Target, a DUF1496 domain-containing protein from Methylobacterium: MRLALPLLAALTVAALSRPAGAETIVNERFGCHTQEVTDRLFKLVMAGEEEAFGQLLKVSLASGECRSWKLGEEVRLENRTMTYGCIALKDSQDRCYWTPLSAIEKAN

Starting antibody Fv, numbered sequentially along each chain: VH: QVQLVQSGAEVKKPGSSVKVSCKASGYTFTSLNISWVRQAPGQGLEYLGIISLDKGDTNYNEKFKGRVTITADKSTSTAYMELSSLRSEDTAVYYCARAFRVMTLIVHYFDVWGQGTMVTVSS VL: DVVMTQSPLSLPVTLGQPASISCRSSQSLEDGYIDTFLYWFQQRPGQSPRRLIYEGNDRASGVPDRFSGSGSGTDFTLKISRVEAEDVGVYYCMQSLGDSATFGQGTKLEIK

In silico complex, binder last:
């Protein structure tokens, strides 16, 4: 009885818990290795500077500076600010990408 | 300088279809998106859907899915909204407005609106 | 489905006095600074809507500084510090969280 209770409770907690820093993409966004590039791209799109946004995004995706995130991808969160998280594919050795936190956080 | 110009008013019978056009001009943008919004007389605004003019990708308000079709002609910078199986409650002014879409991020700028197209559905 | 609720629906105001319009969403619109998806529009009689505020608190180009937006989460406010005759019309809040846009019912501002 004593061993079964602790084991059952531990299994229940383990089934509901995640490792620290593990996240799932819940909104598709783009992110970049350099936080300044990510910030520039989102300022351009929110300000309506769509030609400049498209040019910068195209070059940044082609160079590998930025990537797009697909719904359901498993990522690790390495660092964050108030608005961005630096995330990478969970099992990769990639440098993380500064991505809006909305990519991994659902709106309430 | 950016302008959205819509087609003229329409009078339609119940059960028919209407197709409204929205021509964009005065811009040099490569990824223009057009949203459609309607307003019944004395009522509020209601979103219908969006299209990317360059890719043709669409997204619809679920309420209108199956009755609304949004299309585009990139060569003429024109978006079209077609509403089928018209009912009297579809009587409204239909607006197009400028928007932006990248991945699942939609930015409804709605900084530029067409002049509106009155669609009247009556017997 | 996000429901947007405005109050009041009718707002008679004396010229030169402040006005305040409230908008409440059925779920949080806060998604970080760059993803705040709350907008305010003005529709003057007989005209197409005009954007006043984007991203919750940023004034659109050409909008007078007497208009300001504030709020976060589920509660947002449009303020007019001194109402002018040209401000007569209907004001709408709008959310665009996800792939659809949803408007509030509108607030009719009138000069009393």

All structures and binding effects here are model predictions, and experiments might show otherwise.

## Trial 1

The replacements are heavy-chain Y109->N and light-chain I34->P. Y109 hydrogen-bonds to the target's V45 backbone and touches its V45, G48 and E50; I34 rests against target F42, Y84 and P100. As a result of the pair, predicted affinity increases, and this design becomes the incumbent.

N109 keeps only the hydrogen bond, while P34 retains isoleucine's partners. Proline may steady its loop, but neither replacement is tested alone.

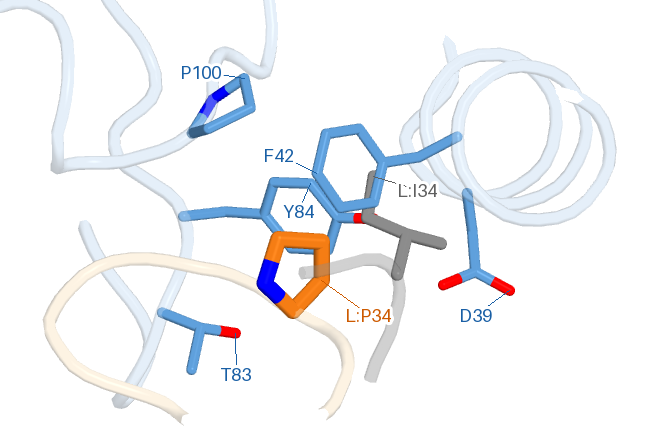
Light-chain I34->P near target F42, Y84 and P100, with the old side chain gray, the new orange and target residues blue. Each close-up shows one of several predicted models, with close polar atoms joined by dashes; the text follows the consensus of the predictions, so the two can differ.

## Trial 2

Heavy-chain M103->L and D111->G join light-chain Y33->D and A60->F. M103 touches target E28, R29, F30 and S68, D111 grazes target G48, Y33 engages target R29 and S102, and A60 has no lasting contact. The variant's predicted affinity increases greatly, making it the incumbent.

L103 gives up only target S68, G111 has no steady partner, and D33 hydrogen-bonds to target S102. F60 reaches target A47, and light-chain Y39 engages target M46. Covering this nonpolar patch may help, though the credit cannot be divided.

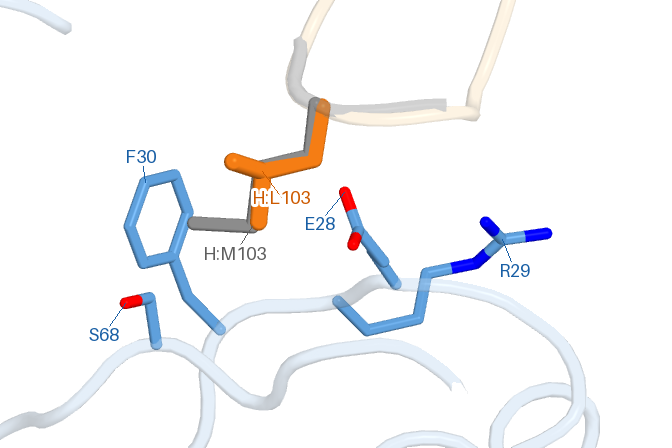
Heavy-chain M103->L beside target E28, R29, F30 and S68.

## Trial 3

Heavy-chain V107->I alters a contact with target V45 and M46, and light-chain F60->M one with target A47. The modelled interaction suffers badly.

I107 keeps both partners, but M60 only skims A47, and heavy-chain T104 loses its hydrogen bond to target R29. Either crowding by isoleucine or loss of the aromatic ring could be responsible.

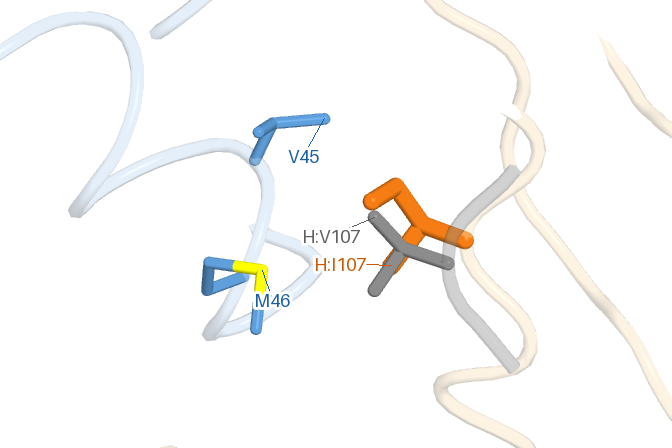
Heavy-chain V107->I beside target V45 and M46.

## Trial 4

Light-chain T36->M replaces a threonine that brushes target M46. Predicted affinity for the target worsens.

M36 finds no stable partner, heavy-chain N109 loses its hydrogen bond, and light-chain Y39 no longer rests against M46. The longer side chain may shift its neighbours.

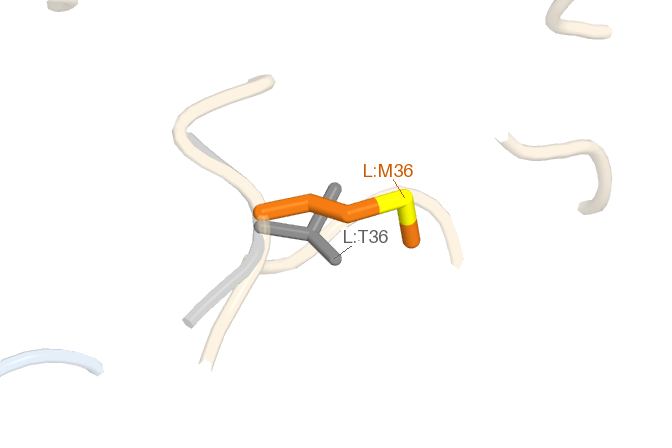
The site of light-chain T36->M.

## Trial 5

Heavy-chain L105->W enlarges a residue lying against target R29 and F42. Carrying it, the binder is severely impaired in predicted binding relative to the incumbent.

W105 keeps those partners and adds target V45 and M46, while light-chain Y39 loses its hydrogen bond to the M46 backbone. The bulky ring probably disturbs the surrounding fit despite touching more of the target.

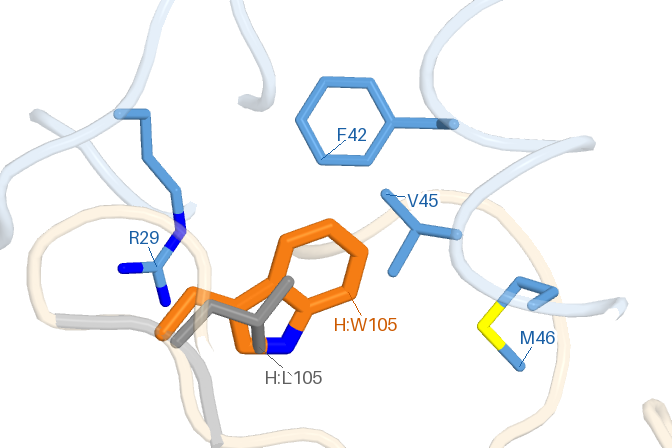
Heavy-chain L105->W among target R29, F42, V45 and M46.

## Trial 6

Heavy-chain F29->S, N33->L and D54->E accompany light-chain L38->F, all at positions without steady target contact. This binder is expected to hold the target less well than the incumbent.

The new residues also lack partners. Elsewhere, heavy-chain V107 leaves target M46, while light-chain D35 gains a salt bridge to target R29. The cost seems indirect, perhaps through loop shape.

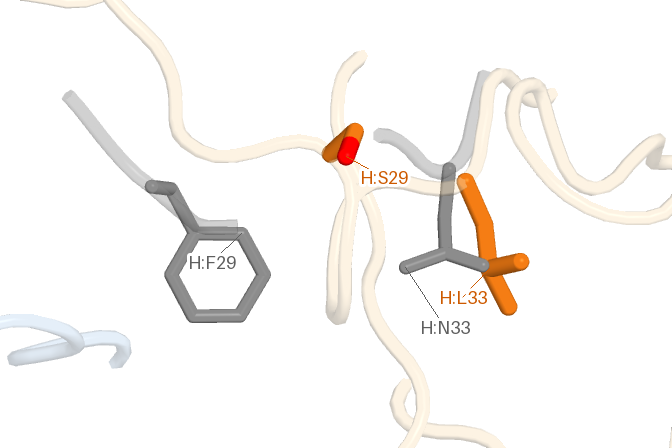
The sites of heavy-chain F29->S and N33->L.

## Trial 7

Heavy-chain F29->S is paired with heavy-chain T104->S. F29 has no stable partner, whereas T104 sits against target E28 and hydrogen-bonds to its backbone and to target R29. As a result of these replacements, computed affinity decreases.

S104 preserves those contacts and S29 adds none, but heavy-chain N109 and light-chain Y39 lose their bonds to the target backbone. Threonine's methyl group may brace the loop, although F29->S could equally be responsible.

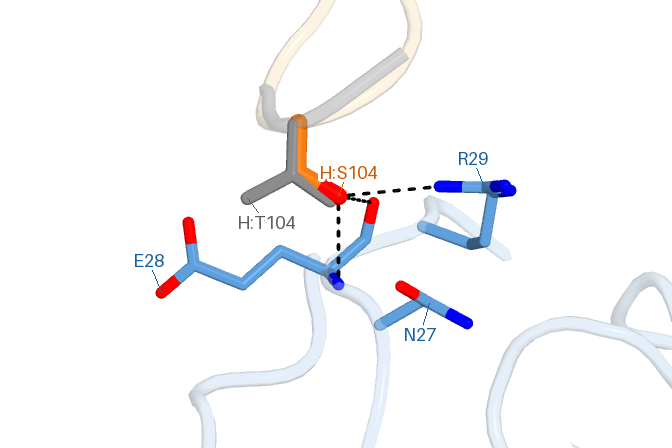
Heavy-chain T104->S beside target N27, E28 and R29.

## Trial 8

Heavy-chain V107->L comes with light-chain T36->V, Y39->R and L97->I. V107 touches target V45 and M46; T36 grazes M46, Y39 lies against it and bonds to its backbone, and L97 has no regular partner. The variant's predicted affinity falls.

L107 keeps valine's contacts, V36 and I97 have none that last, and R39 only brushes M46. Light-chain E55 loses a salt bridge to target K43. Arginine's charge plausibly suits the methionine surface less than tyrosine's ring does.

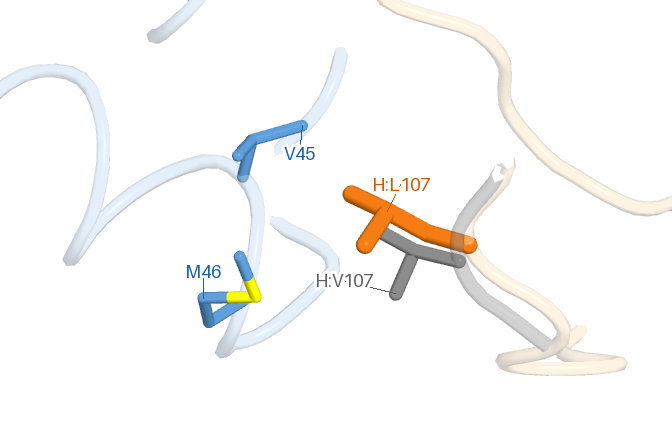
Heavy-chain V107->L beside target V45 and M46.

## Trial 9

Heavy-chain F100->R and T104->Q join light-chain G32->Y and D33->Q. F100 covers target V45, E50 and F53, and T104 bonds to target E28 and R29. G32 skims target M82, T83 and L101, and D33 bonds to target S102. The predicted interaction suffers heavily.

R100 forms a salt bridge with E50 but abandons V45 and F53, and Q104 keeps E28 but loses R29. Y32 reaches target A107 and N108, and Q33 touches T83. The new polar contacts probably cannot repay the lost hydrophobic burial.

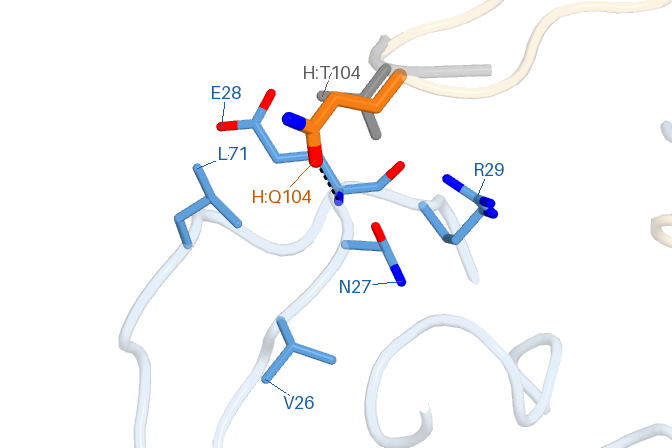
Heavy-chain T104->Q near target N27, E28 and R29.

## Trial 10

Light-chain G32->Y is paired with light-chain L97->F. G32 lightly touches target M82, T83 and L101, while L97 has no lasting contact. Predicted affinity is roughly maintained, and the incumbent stays.

Neither ring settles on the target, which may explain why the added bulk matters little.

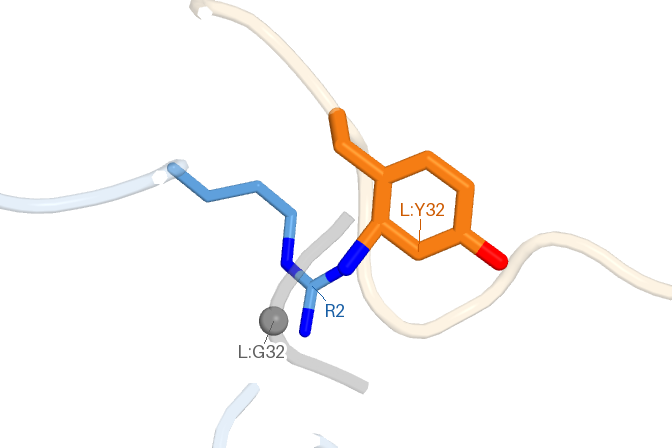
Light-chain G32->Y with target R2.

## Trial 11

Light-chain F37->Q replaces a ring resting on target M46. Carrying it, the binder improves in predicted binding and becomes the incumbent.

Q37 still touches M46. Light-chain P34 regains target F42 and light-chain D35 forms a salt bridge with target R29, while heavy-chain V107 leaves M46. Flexible glutamine may let the loop settle better. The salt bridge alone is an insufficient explanation, since it also appears in trials 6, 9 and 10.

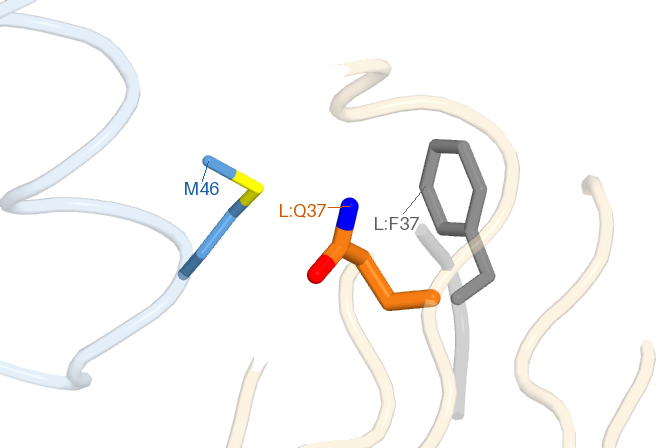
Light-chain F37->Q beside target M46.

## Trial 12

Heavy-chain L105->Y changes a contact with target R29 and F42, and light-chain E55->F one with target M46. The binder bearing both is predicted to stick far less well than the incumbent.

The complex cannot be modelled reliably, so its contacts are unknown. Together with trial 5, this suggests that heavy-chain position 105 tolerates aromatic bulk poorly, though E55->F may contribute.

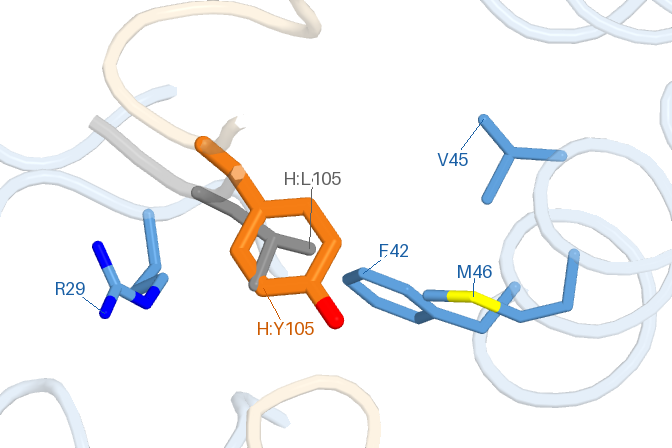
Heavy-chain L105->Y with target R29, F42, V45 and M46.

## Trial 13

Heavy-chain F100->I, T104->I and N109->Y accompany light-chain L97->I. F100 meets target V45, E50 and F53, T104 bonds to target E28 and R29, N109 bonds to target V45, and L97 grazes target N108. As a result of these replacements, predicted affinity drops sharply.

No trustworthy binding geometry emerges. Isoleucine lacks both threonine's hydroxyl and phenylalanine's broad face, so several causes are plausible.

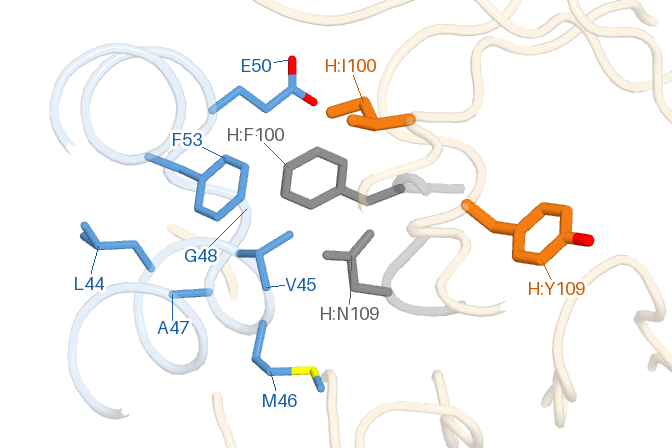
Heavy-chain F100->I and N109->Y near target V45, G48, E50 and F53.

## Trial 14

Heavy-chain L103->Q and T104->E join light-chain G32->A and Y54->F. L103 and T104 together hold target E28, R29 and F30. G32 brushes target M46, T83 and Y84, and framework Y54 lies against target M46 and A47. The variant's computed affinity falls steeply.

Its placement is too uncertain to assign contacts. Glutamate might be repelled by target E28, and glutamine may suit target F30 less than leucine does.

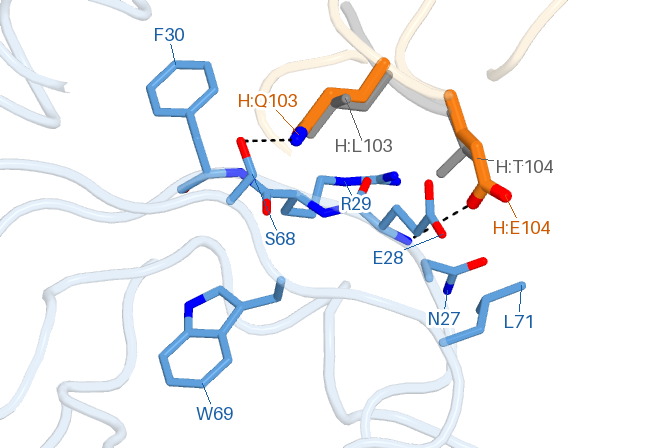
Heavy-chain L103->Q and T104->E near target E28, R29, F30 and S68.

## Trial 15

Light-chain Y39->W enlarges a residue that now only grazes target M46. The modelled interaction suffers greatly.

W39 makes fuller contact with M46, but heavy-chain N109 loses its hydrogen bond and light-chain D35 its salt bridge. Accommodating the larger ring may pull these polar pairs apart.

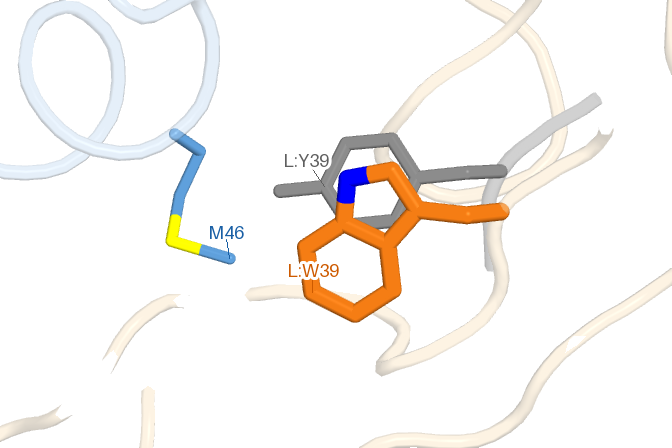
Light-chain Y39->W beside target M46.

## Trial 16

Light-chain G56->A adds a methyl group at a position without steady target contact. Predicted affinity worsens.

A56 has no partner either. Light-chain D33 takes over the salt bridge to target R29 from light-chain D35, and heavy-chain N109 loses its hydrogen bond. The loop may depend on glycine's small size or backbone freedom.

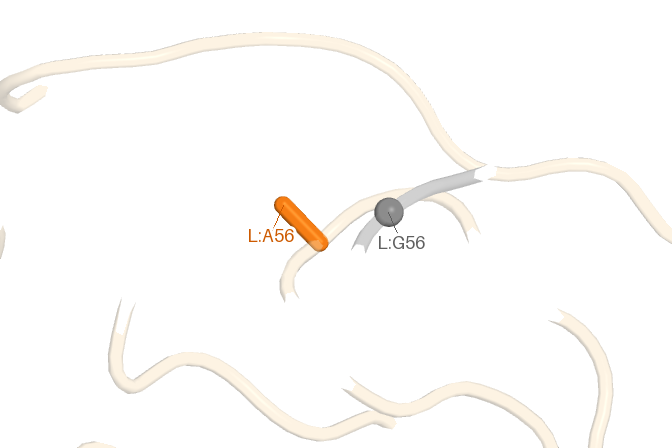
The site of light-chain G56->A.

## The resulting design

The overall best comes from trial 11 and is predicted to bind far better than the start, with a confidently modelled interface. It carries heavy-chain M103->L, Y109->N and D111->G, and light-chain Y33->D, I34->P, F37->Q and A60->F.

Its sequence: VH: QVQLVQSGAEVKKPGSSVKVSCKASGYTFTSLNISWVRQAPGQGLEYLGIISLDKGDTNYNEKFKGRVTITADKSTSTAYMELSSLRSEDTAVYYCARAFRVLTLIVHNFGVWGQGTMVTVSS VL: DVVMTQSPLSLPVTLGQPASISCRSSQSLEDGDPDTQLYWFQQRPGQSPRRLIYEGNDRFSGVPDRFSGSGSGTDFTLKISRVEAEDVGVYYCMQSLGDSATFGQGTKLEIK

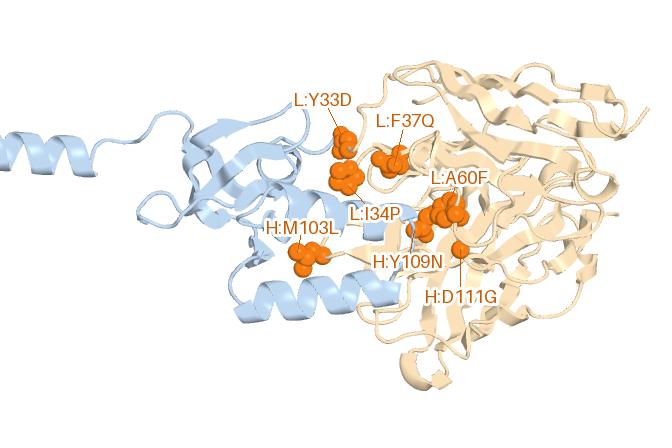
The whole complex, with the target pale blue, the binder pale orange and side chains differing from the start as orange spheres.

## What the target wants

The predictions favor a heavy-chain CDR3 that lays hydrophobic side chains across target F30, F42, V45 and F53: aromatic F100 and moderately sized aliphatic V102, L103, L105 and V107. Small polar residues anchor it, with T104 bonding to target E28 and R29, and N109 to the target's V45 backbone. Heavy-chain T30 and R98 supply polar partners for target E50.

On the light chain, they favor compact P34 against target F42 and P100, acidic D35 facing target R29, and Q37, Y54, E55 and F60 around target M46 and A47. Of the retained replacements, only F37->Q is tested alone.

The predictions disfavor tryptophan at heavy-chain 105 or light-chain 39, even though it adds contact. Less certainly, they disfavor replacing heavy-chain F100 or T104. Light-chain T36 and G56 are also best kept small, although they touch the target little or not at all.